The starting design is an antibody Fv whose heavy and light chains sit against the strands and loops of an LtfC/p132/Gp6 beta-sandwich domain-containing protein. Residues are numbered sequentially along each chain, not by an antibody scheme. All structures here come from models, and all effects on binding are predictions drawn from them, not measurements.

Target: MIEPGRYDITIYQGGTFKLDLQYKDSSSNPVNMTGYVVTAKLFSRKGDTLLATFTNTFTAQSDGKFQLSLTPAQTSAITEQGQYDVLIQEPGGDRFFLLQGNAFLDIGLSSQ

Starting design: VH: EVQLVESGGGLVQPGGSLRLSCAASGYTFGFYFLHWVRQAPGKGLEWIGGIGLVDGDKIFSPKFKGRFTISADTSKNTAYLQMNSLRAEDTAVYYCARKDPPQGLDYWGQGTLVTVSS VL: DIQMTQSPSSLSASVGDRVTITCRASSSENIYFIHWYQQKPGKAPKLLIYSYTYLASGVPSRFSGSRSGTDFTLTISSLQPEDFATYYCQQSSGPKTFGQGTKVEIK

Predicted starting complex, target first:
Amino acid sequence: MIEPGRYDITIYQGGTFKLDLQYKDSSSNPVNMTGYVVTAKLFSRKGDTLLATFTNTFTAQSDGKFQLSLTPAQTSAITEQGQYDVLIQEPGGDRFFLLQGNAFLDIGLSSQ
Amino acid sequence: EVQLVESGGGLVQPGGSLRLSCAASGYTFGFYFLHWVRQAPGKGLEWIGGIGLVDGDKIFSPKFKGRFTISADTSKNTAYLQMNSLRAEDTAVYYCARKDPPQGLDYWGQGTLVTVSS
Amino acid sequence: DIQMTQSPSSLSASVGDRVTITCRASSSENIYFIHWYQQKPGKAPKLLIYSYTYLASGVPSRFSGSRSGTDFTLTISSLQPEDFATYYCQQSSGPKTFGQGTKVEIK
């Protein structure tokens, strides 16, 4: 897991997707994410079609820990590779992208 | 090394306009928010507003919304504060400051003085 | 909007003294984003403490920050000659506001 910047993910079609994250500052202190809003979305390669919206679950919010997930129903409906981003908004209104990257799709061999 | 350099301050008459610049160097400009803060002579600090440099999103103190605008040119690593309808009480040193997203304002420029006087 | 009220507005102290500055928030909810700044005459402010308790990079360990309810405290455990300055608290839980400042002077 890299802090700000680029990180590519792989989604296995028909499976559960989970990405566990911890937000840390530049001094490696965990960020208390109380009052933060996390929005994460998957788009087509061109960026013009919304393919899915990740569910955010704070796993230890005061320690900056959260999980982005897609259900098997959501991943089954994804039929193309794309790109995603993770947008974080602080309580005071400052917004920034924490992560961006490619989202590769793996259909899996058992479906063949 | 991180540097922020304000410019464009000076003497202006009441009702006038002035555009301040903040040139940034030594870091990736688009990853940080940039904020404007002013300080009247002998007084405390007052937040004006800020701009997110990836998407140009802006937040303003309610006091300044409408008279002041914030913009940026990412190709020049520069943010701007446009001040209109200036009044004597706008006389201050104007700072730009970088915000580390999880932290406060971690780097400040030296400031530029704006004097509004007849 | 959250107001920050600092006390005292000024104080006099000697080198080696323990100094305590308090900043009170007007609201008790979601006030985790209190920062402290030091400003010397003719200079820009400098970040000392973020999120009420963490030291900013390069800040000496004699500085500390704490919270009790709506009261936030900056403590200098043993005042040094370079610590004579004005100190500001700032909240970022809504539209950003600063306390009015506390000037620390040599006795």

Heavy F33, H35 and K99 and light K96 gather around target D94, with heavy K99 also pairing with target E90 and heavy D57 with target R95. The heavy CDR-H3 loop touches target D25, S26, V31 and F96, while light-chain aromatic rings lie along target loops.

What does heavy P102->M do? It is predicted to be deleterious. The proline, in CDR-H3, packs against target D25 and V31, whereas the methionine variant has no reliable pose. A compact ring that restrains the backbone may suit this spot better than a long, flexible side chain.

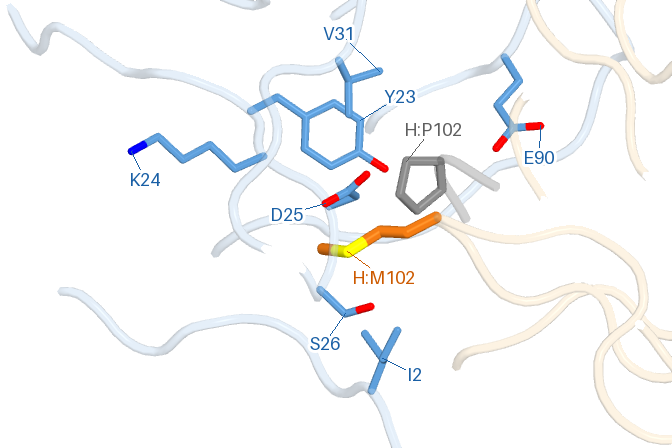
Heavy P102->M near target D25 and V31, with the old side chain gray, the new one orange and target residues blue. Each close-up shows one of several predicted models, with close polar atoms joined by dashes; the text counts only contacts that most of the models share.

How do light F33->Y and S93->V fare together? The pair is predicted to be neutral. In CDR-L1, tyrosine keeps phenylalanine's packing on target Y36 and P91 and adds packing and hydrogen bonds at target N32 and T34. In CDR-L3, valine makes a backbone hydrogen bond with target G92, which serine only grazed. Light K96 loses its salt bridge to target D94, however, so gains and losses may cancel.

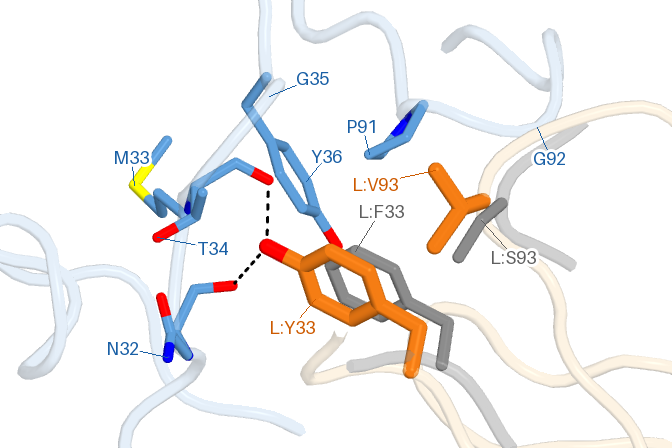
Light F33->Y and S93->V beside target N32, T34, Y36, P91 and G92.

What follows from heavy I59->T with light K96->P? Predicted affinity is about unchanged. Isoleucine in CDR-H2 rests on target G93, while threonine just brushes target D94, and the proline in CDR-L3 gives up lysine's salt bridge to that aspartate. New contacts from heavy F31 and F33 to the target's N-terminus may compensate.

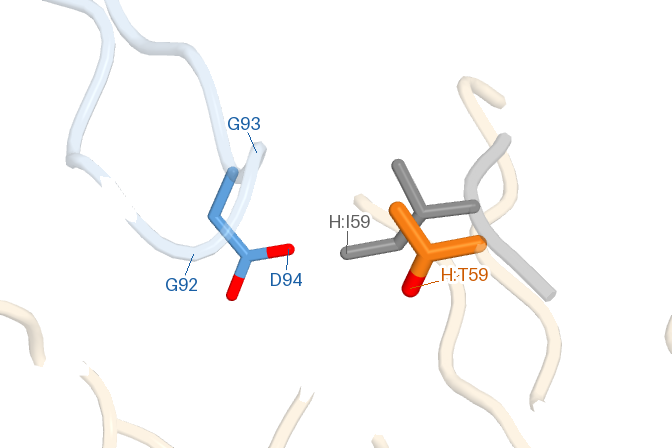
Heavy I59->T next to target G92, G93 and D94.

What happens with heavy F33->P and K99->S? Predicted affinity decreases, and the variant cannot be placed with confidence. The CDR-H1 phenylalanine packs on target D94 and R95, and the CDR-H3 lysine pairs with target E90 and D94. Proline and serine supply neither the broad ring nor the charge, though this trial cannot separate the two losses.

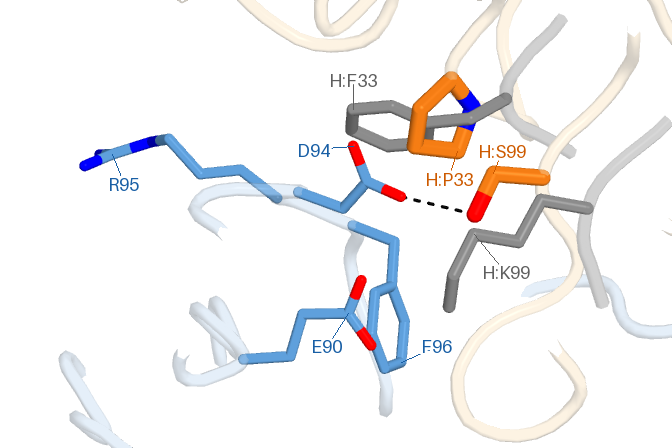
Heavy F33->P and K99->S by target E90, D94, R95 and F96.

Does light G94->S make a difference? It is predicted to be harmless, with no clear gain. The CDR-L3 glycine skims target P91 and G92, and serine packs against the latter. There seems to be room for a small side chain but little reward for one.

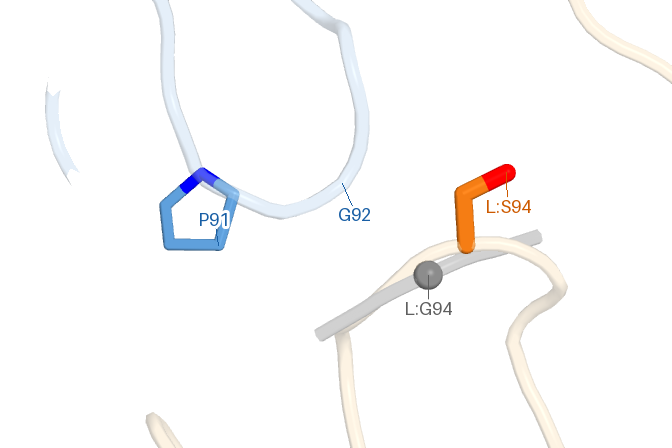
Light G94->S beside target P91 and G92.

And heavy F33->T with K99->S? This combination is predicted to be strongly deleterious, and no dependable pose emerges. Threonine, like proline, is much smaller than the ring that covers target D94 and R95. Both pairs also remove the lysine, so neither shows what heavy F33 contributes alone.

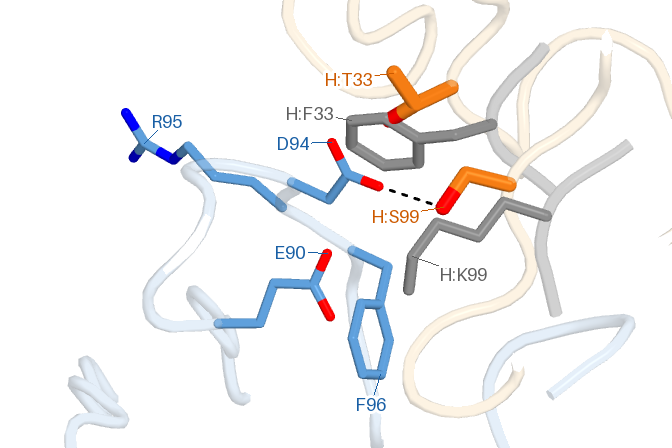
Heavy F33->T and K99->S near target E90, D94, R95 and F96.

What is the effect of light Y50->L? Predicted affinity decreases sharply, leaving the pose uncertain. Although it is a framework residue, this tyrosine packs on target D25 and hydrogen-bonds to target D25 and N29. Leucine has neither the flat ring nor the hydroxyl, and this polar patch probably favors having them.

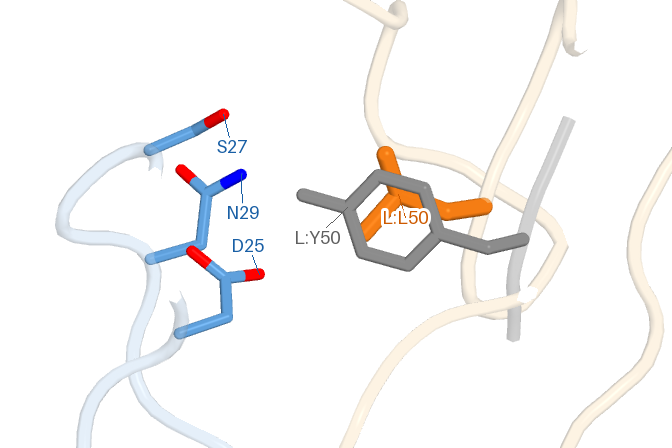
Light Y50->L facing target D25, S27 and N29.

How does the design respond to heavy P102->I with light F33->P? The pair is predicted to be very harmful, with no trustworthy pose to inspect. It replaces the proline lying on target D25 and V31 and the ring lying on target Y36 and P91. Both changes could disturb loop shape and packing, and their shares are unknown.

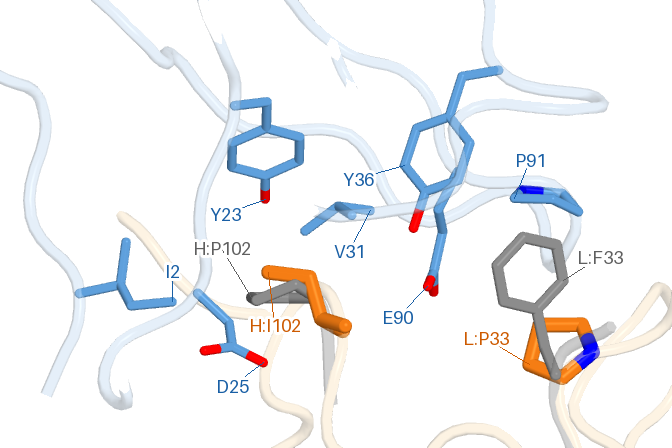
Heavy P102->I and light F33->P among target D25, V31, Y36 and P91.

What about heavy F31->Y with G52->N? Together they are predicted to be beneficial, and the variant becomes the best design so far. Neither original residue holds a steady contact. The CDR-H1 tyrosine now packs on target M1 and E3 and makes a backbone hydrogen bond with target I2, while the CDR-H2 asparagine hydrogen-bonds to the backbone of target R95. Heavy F33, V54 and P101 also settle onto target I2, though heavy V54 leaves target F97. A fuller hold on the N-terminus and the new bond to the strand may both help, but neither mutation is tested alone.

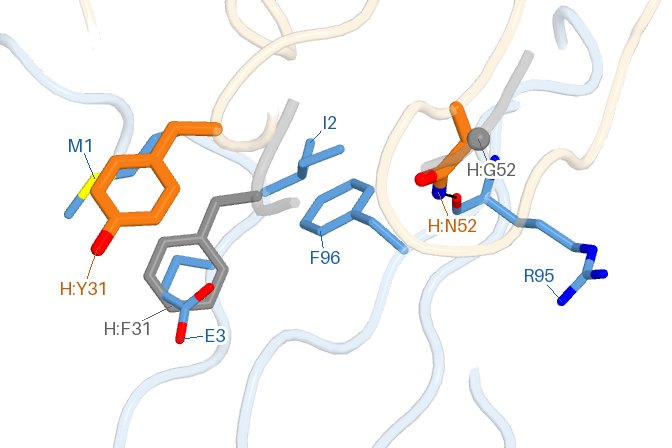
Heavy F31->Y and G52->N with target M1, I2, E3, R95 and F96.

With those two in place, what does heavy G30->R do? Predicted affinity increases, and this becomes the best design so far. The CDR-H1 glycine hardly reaches target I2, whereas the long, positive arginine forms a salt bridge with target E3. Heavy P101 also gains a backbone hydrogen bond to target Y23. The new charge pair is the likeliest explanation.

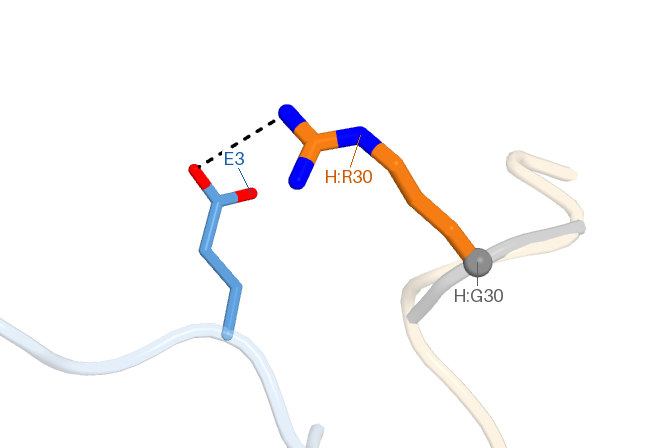
Heavy G30->R beside target E3.

On this design, how do heavy Y32->R and D100->N fare? They are predicted to be strongly deleterious. In CDR-H1, arginine packs on target I2 and hydrogen-bonds to its backbone, where tyrosine made only glancing contact. But in CDR-H3, asparagine loses aspartate's hydrogen bonds to target S26 and the backbone of target M1. Heavy R30 also loses target E3, and heavy Y31 its hold on target M1 and I2. The contacts gained seem a poor trade for that arrangement.

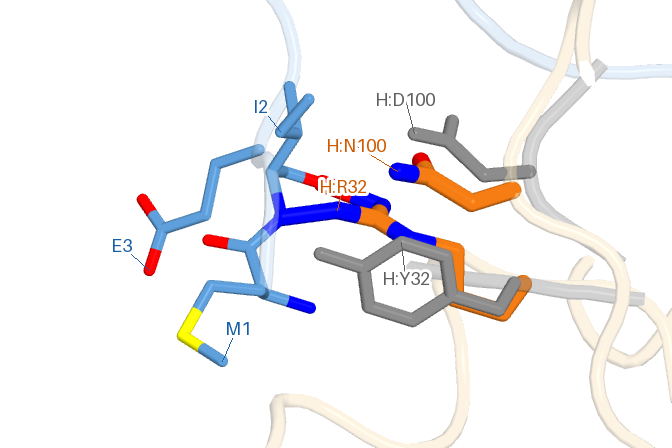
Heavy Y32->R and D100->N near target M1, I2 and E3, with the old binder laid onto the new pose.

What does heavy K99->S do by itself? Predicted affinity decreases steeply. Lysine bridges target E90 and D94, while the short, uncharged serine keeps no steady contact. Two neighboring acids apparently need a positive partner here, and this loss could also account for much of the harm in the earlier pairs containing it.

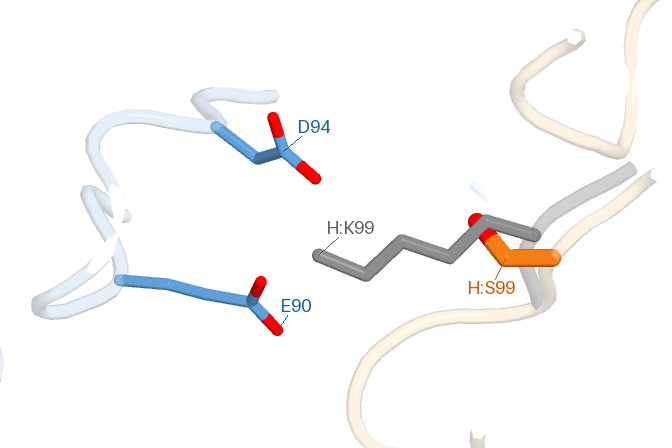
Heavy K99->S opposite target E90 and D94.

What comes of heavy P102->L with light T53->S? The pair is predicted to be very harmful. Leucine keeps proline's contact with target V31, drops target D25, and reaches target Y23, Y36 and E90, while heavy P101 loses its hydrogen bond to target Y23. Light position 53, in CDR-L2, has no stable contact before or after. The added packing does not explain the result; a changed CDR-H3 shape might, though the light mutation cannot be excluded.

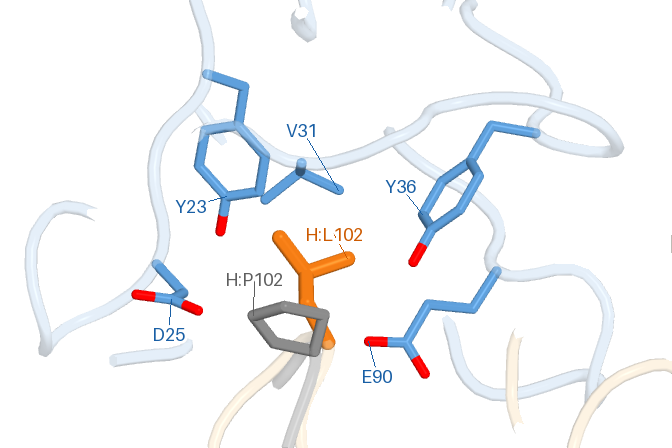
Heavy P102->L among target Y23, D25, V31, Y36 and E90.

What if heavy K99->S and P102->L are combined? A large decrease in affinity is predicted, and the pose is unresolved. CDR-H3 gives up both the charge facing target E90 and D94 and the proline against target D25 and V31. The serine is already very costly alone, so this says little about the leucine.

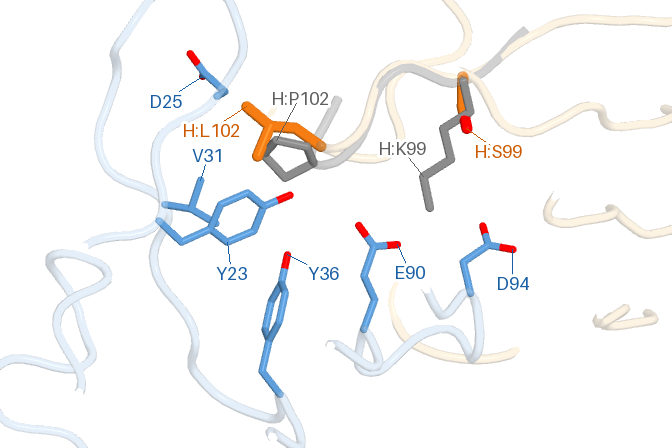
Heavy P102->L and K99->S near target D25, V31, E90 and D94, with the variant laid onto the earlier design's pose.

Where do heavy H35->L and light Y32->S lead? They are predicted to be highly deleterious. Histidine in CDR-H1 hydrogen-bonds to target D94, which leucine's side chain cannot do. Tyrosine in CDR-L1 packs on target N32 and T34, which the small serine no longer holds. Heavy R30 and Y31 also lose contacts with the target's N-terminus, so the damage appears to spread beyond the two sites.

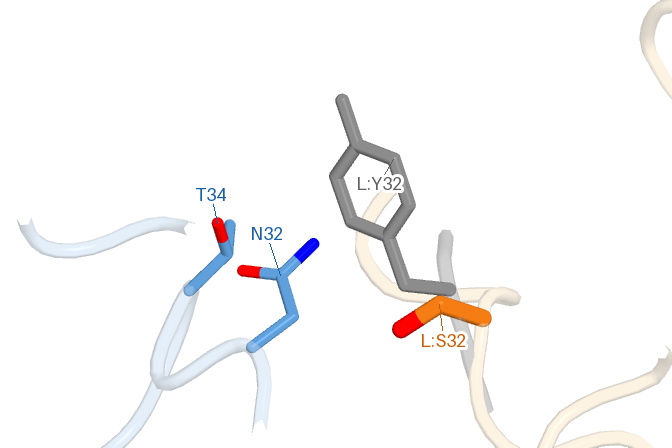
Light Y32->S beside target N32 and T34.

How does light S93->L fare? It is predicted to be harmful. Serine and leucine alike only graze target P91 and G92, so the contacts offer no explanation. Valine was tolerated in an earlier pair, which argues against a simple ban on hydrophobic residues here.

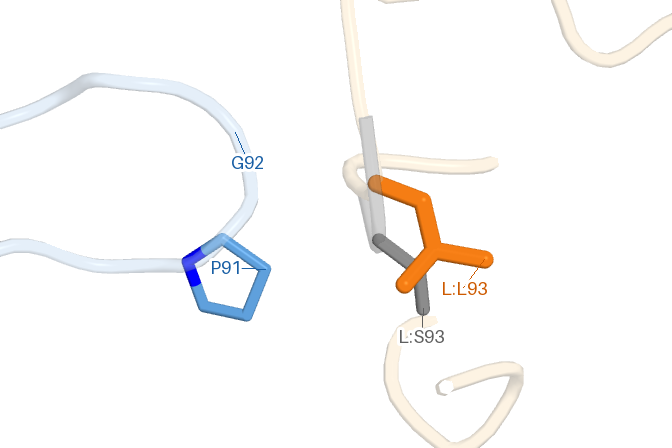
Light S93->L near target P91 and G92.

What does heavy P101->M change? Predicted affinity decreases. This CDR-H3 proline packs on target I2 and F96 and makes a backbone hydrogen bond to target Y23. Methionine packs on target M1, Y23 and F96 but loses that bond and the contact with target I2. Proline's rigidity may be what positions the backbone.

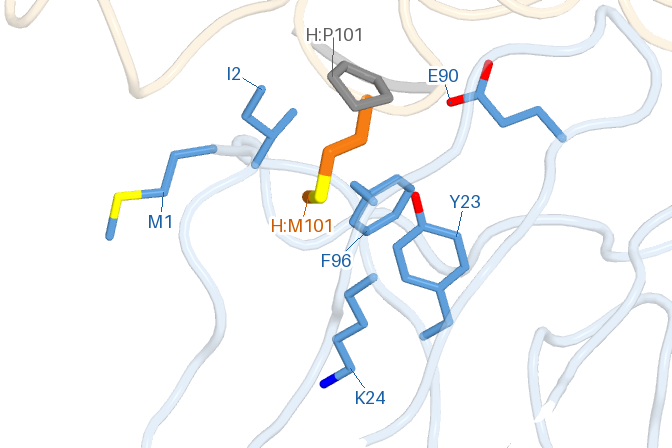
Heavy P101->M among target M1, I2, Y23 and F96.

The best design overall carries heavy G30->R, F31->Y and G52->N, with the light chain unchanged. It is predicted to bind far better than the starting design, and its modelled interface is moderately confident.

Final design: VH: EVQLVESGGGLVQPGGSLRLSCAASGYTFRYYFLHWVRQAPGKGLEWIGGINLVDGDKIFSPKFKGRFTISADTSKNTAYLQMNSLRAEDTAVYYCARKDPPQGLDYWGQGTLVTVSS VL: DIQMTQSPSSLSASVGDRVTITCRASSSENIYFIHWYQQKPGKAPKLLIYSYTYLASGVPSRFSGSRSGTDFTLTISSLQPEDFATYYCQQSSGPKTFGQGTKVEIK

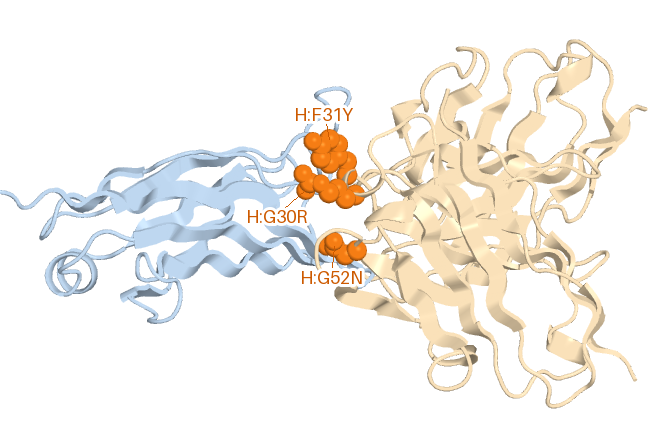
The whole final complex, with the target pale blue, the binder pale orange and side chains that differ from the start as orange spheres.

For this target, the predictions favor positive side chains facing its acids: lysine at heavy 99 for target E90 and D94, and arginine at heavy 30 for target E3. They favor tyrosine at light 50 against target D25 and N29, and prolines at heavy 101 and 102. Heavy Y31 and N52 are favored as a pair, engaging the target's N-terminus and the backbone of target R95. On evidence from paired mutations only, they also favor keeping aromatic rings at heavy 33 and light 32 and 33, and the hydrogen-bonding heavy H35 and D100.

Heavy 59 and light 94 and 96 appear more forgiving. The predictions argue against removing the charge at heavy 99, swapping the CDR-H3 prolines for larger hydrophobic residues, placing leucine at light 50 or 93, and adding contacts at the cost of the hold on target M1, I2 and E3.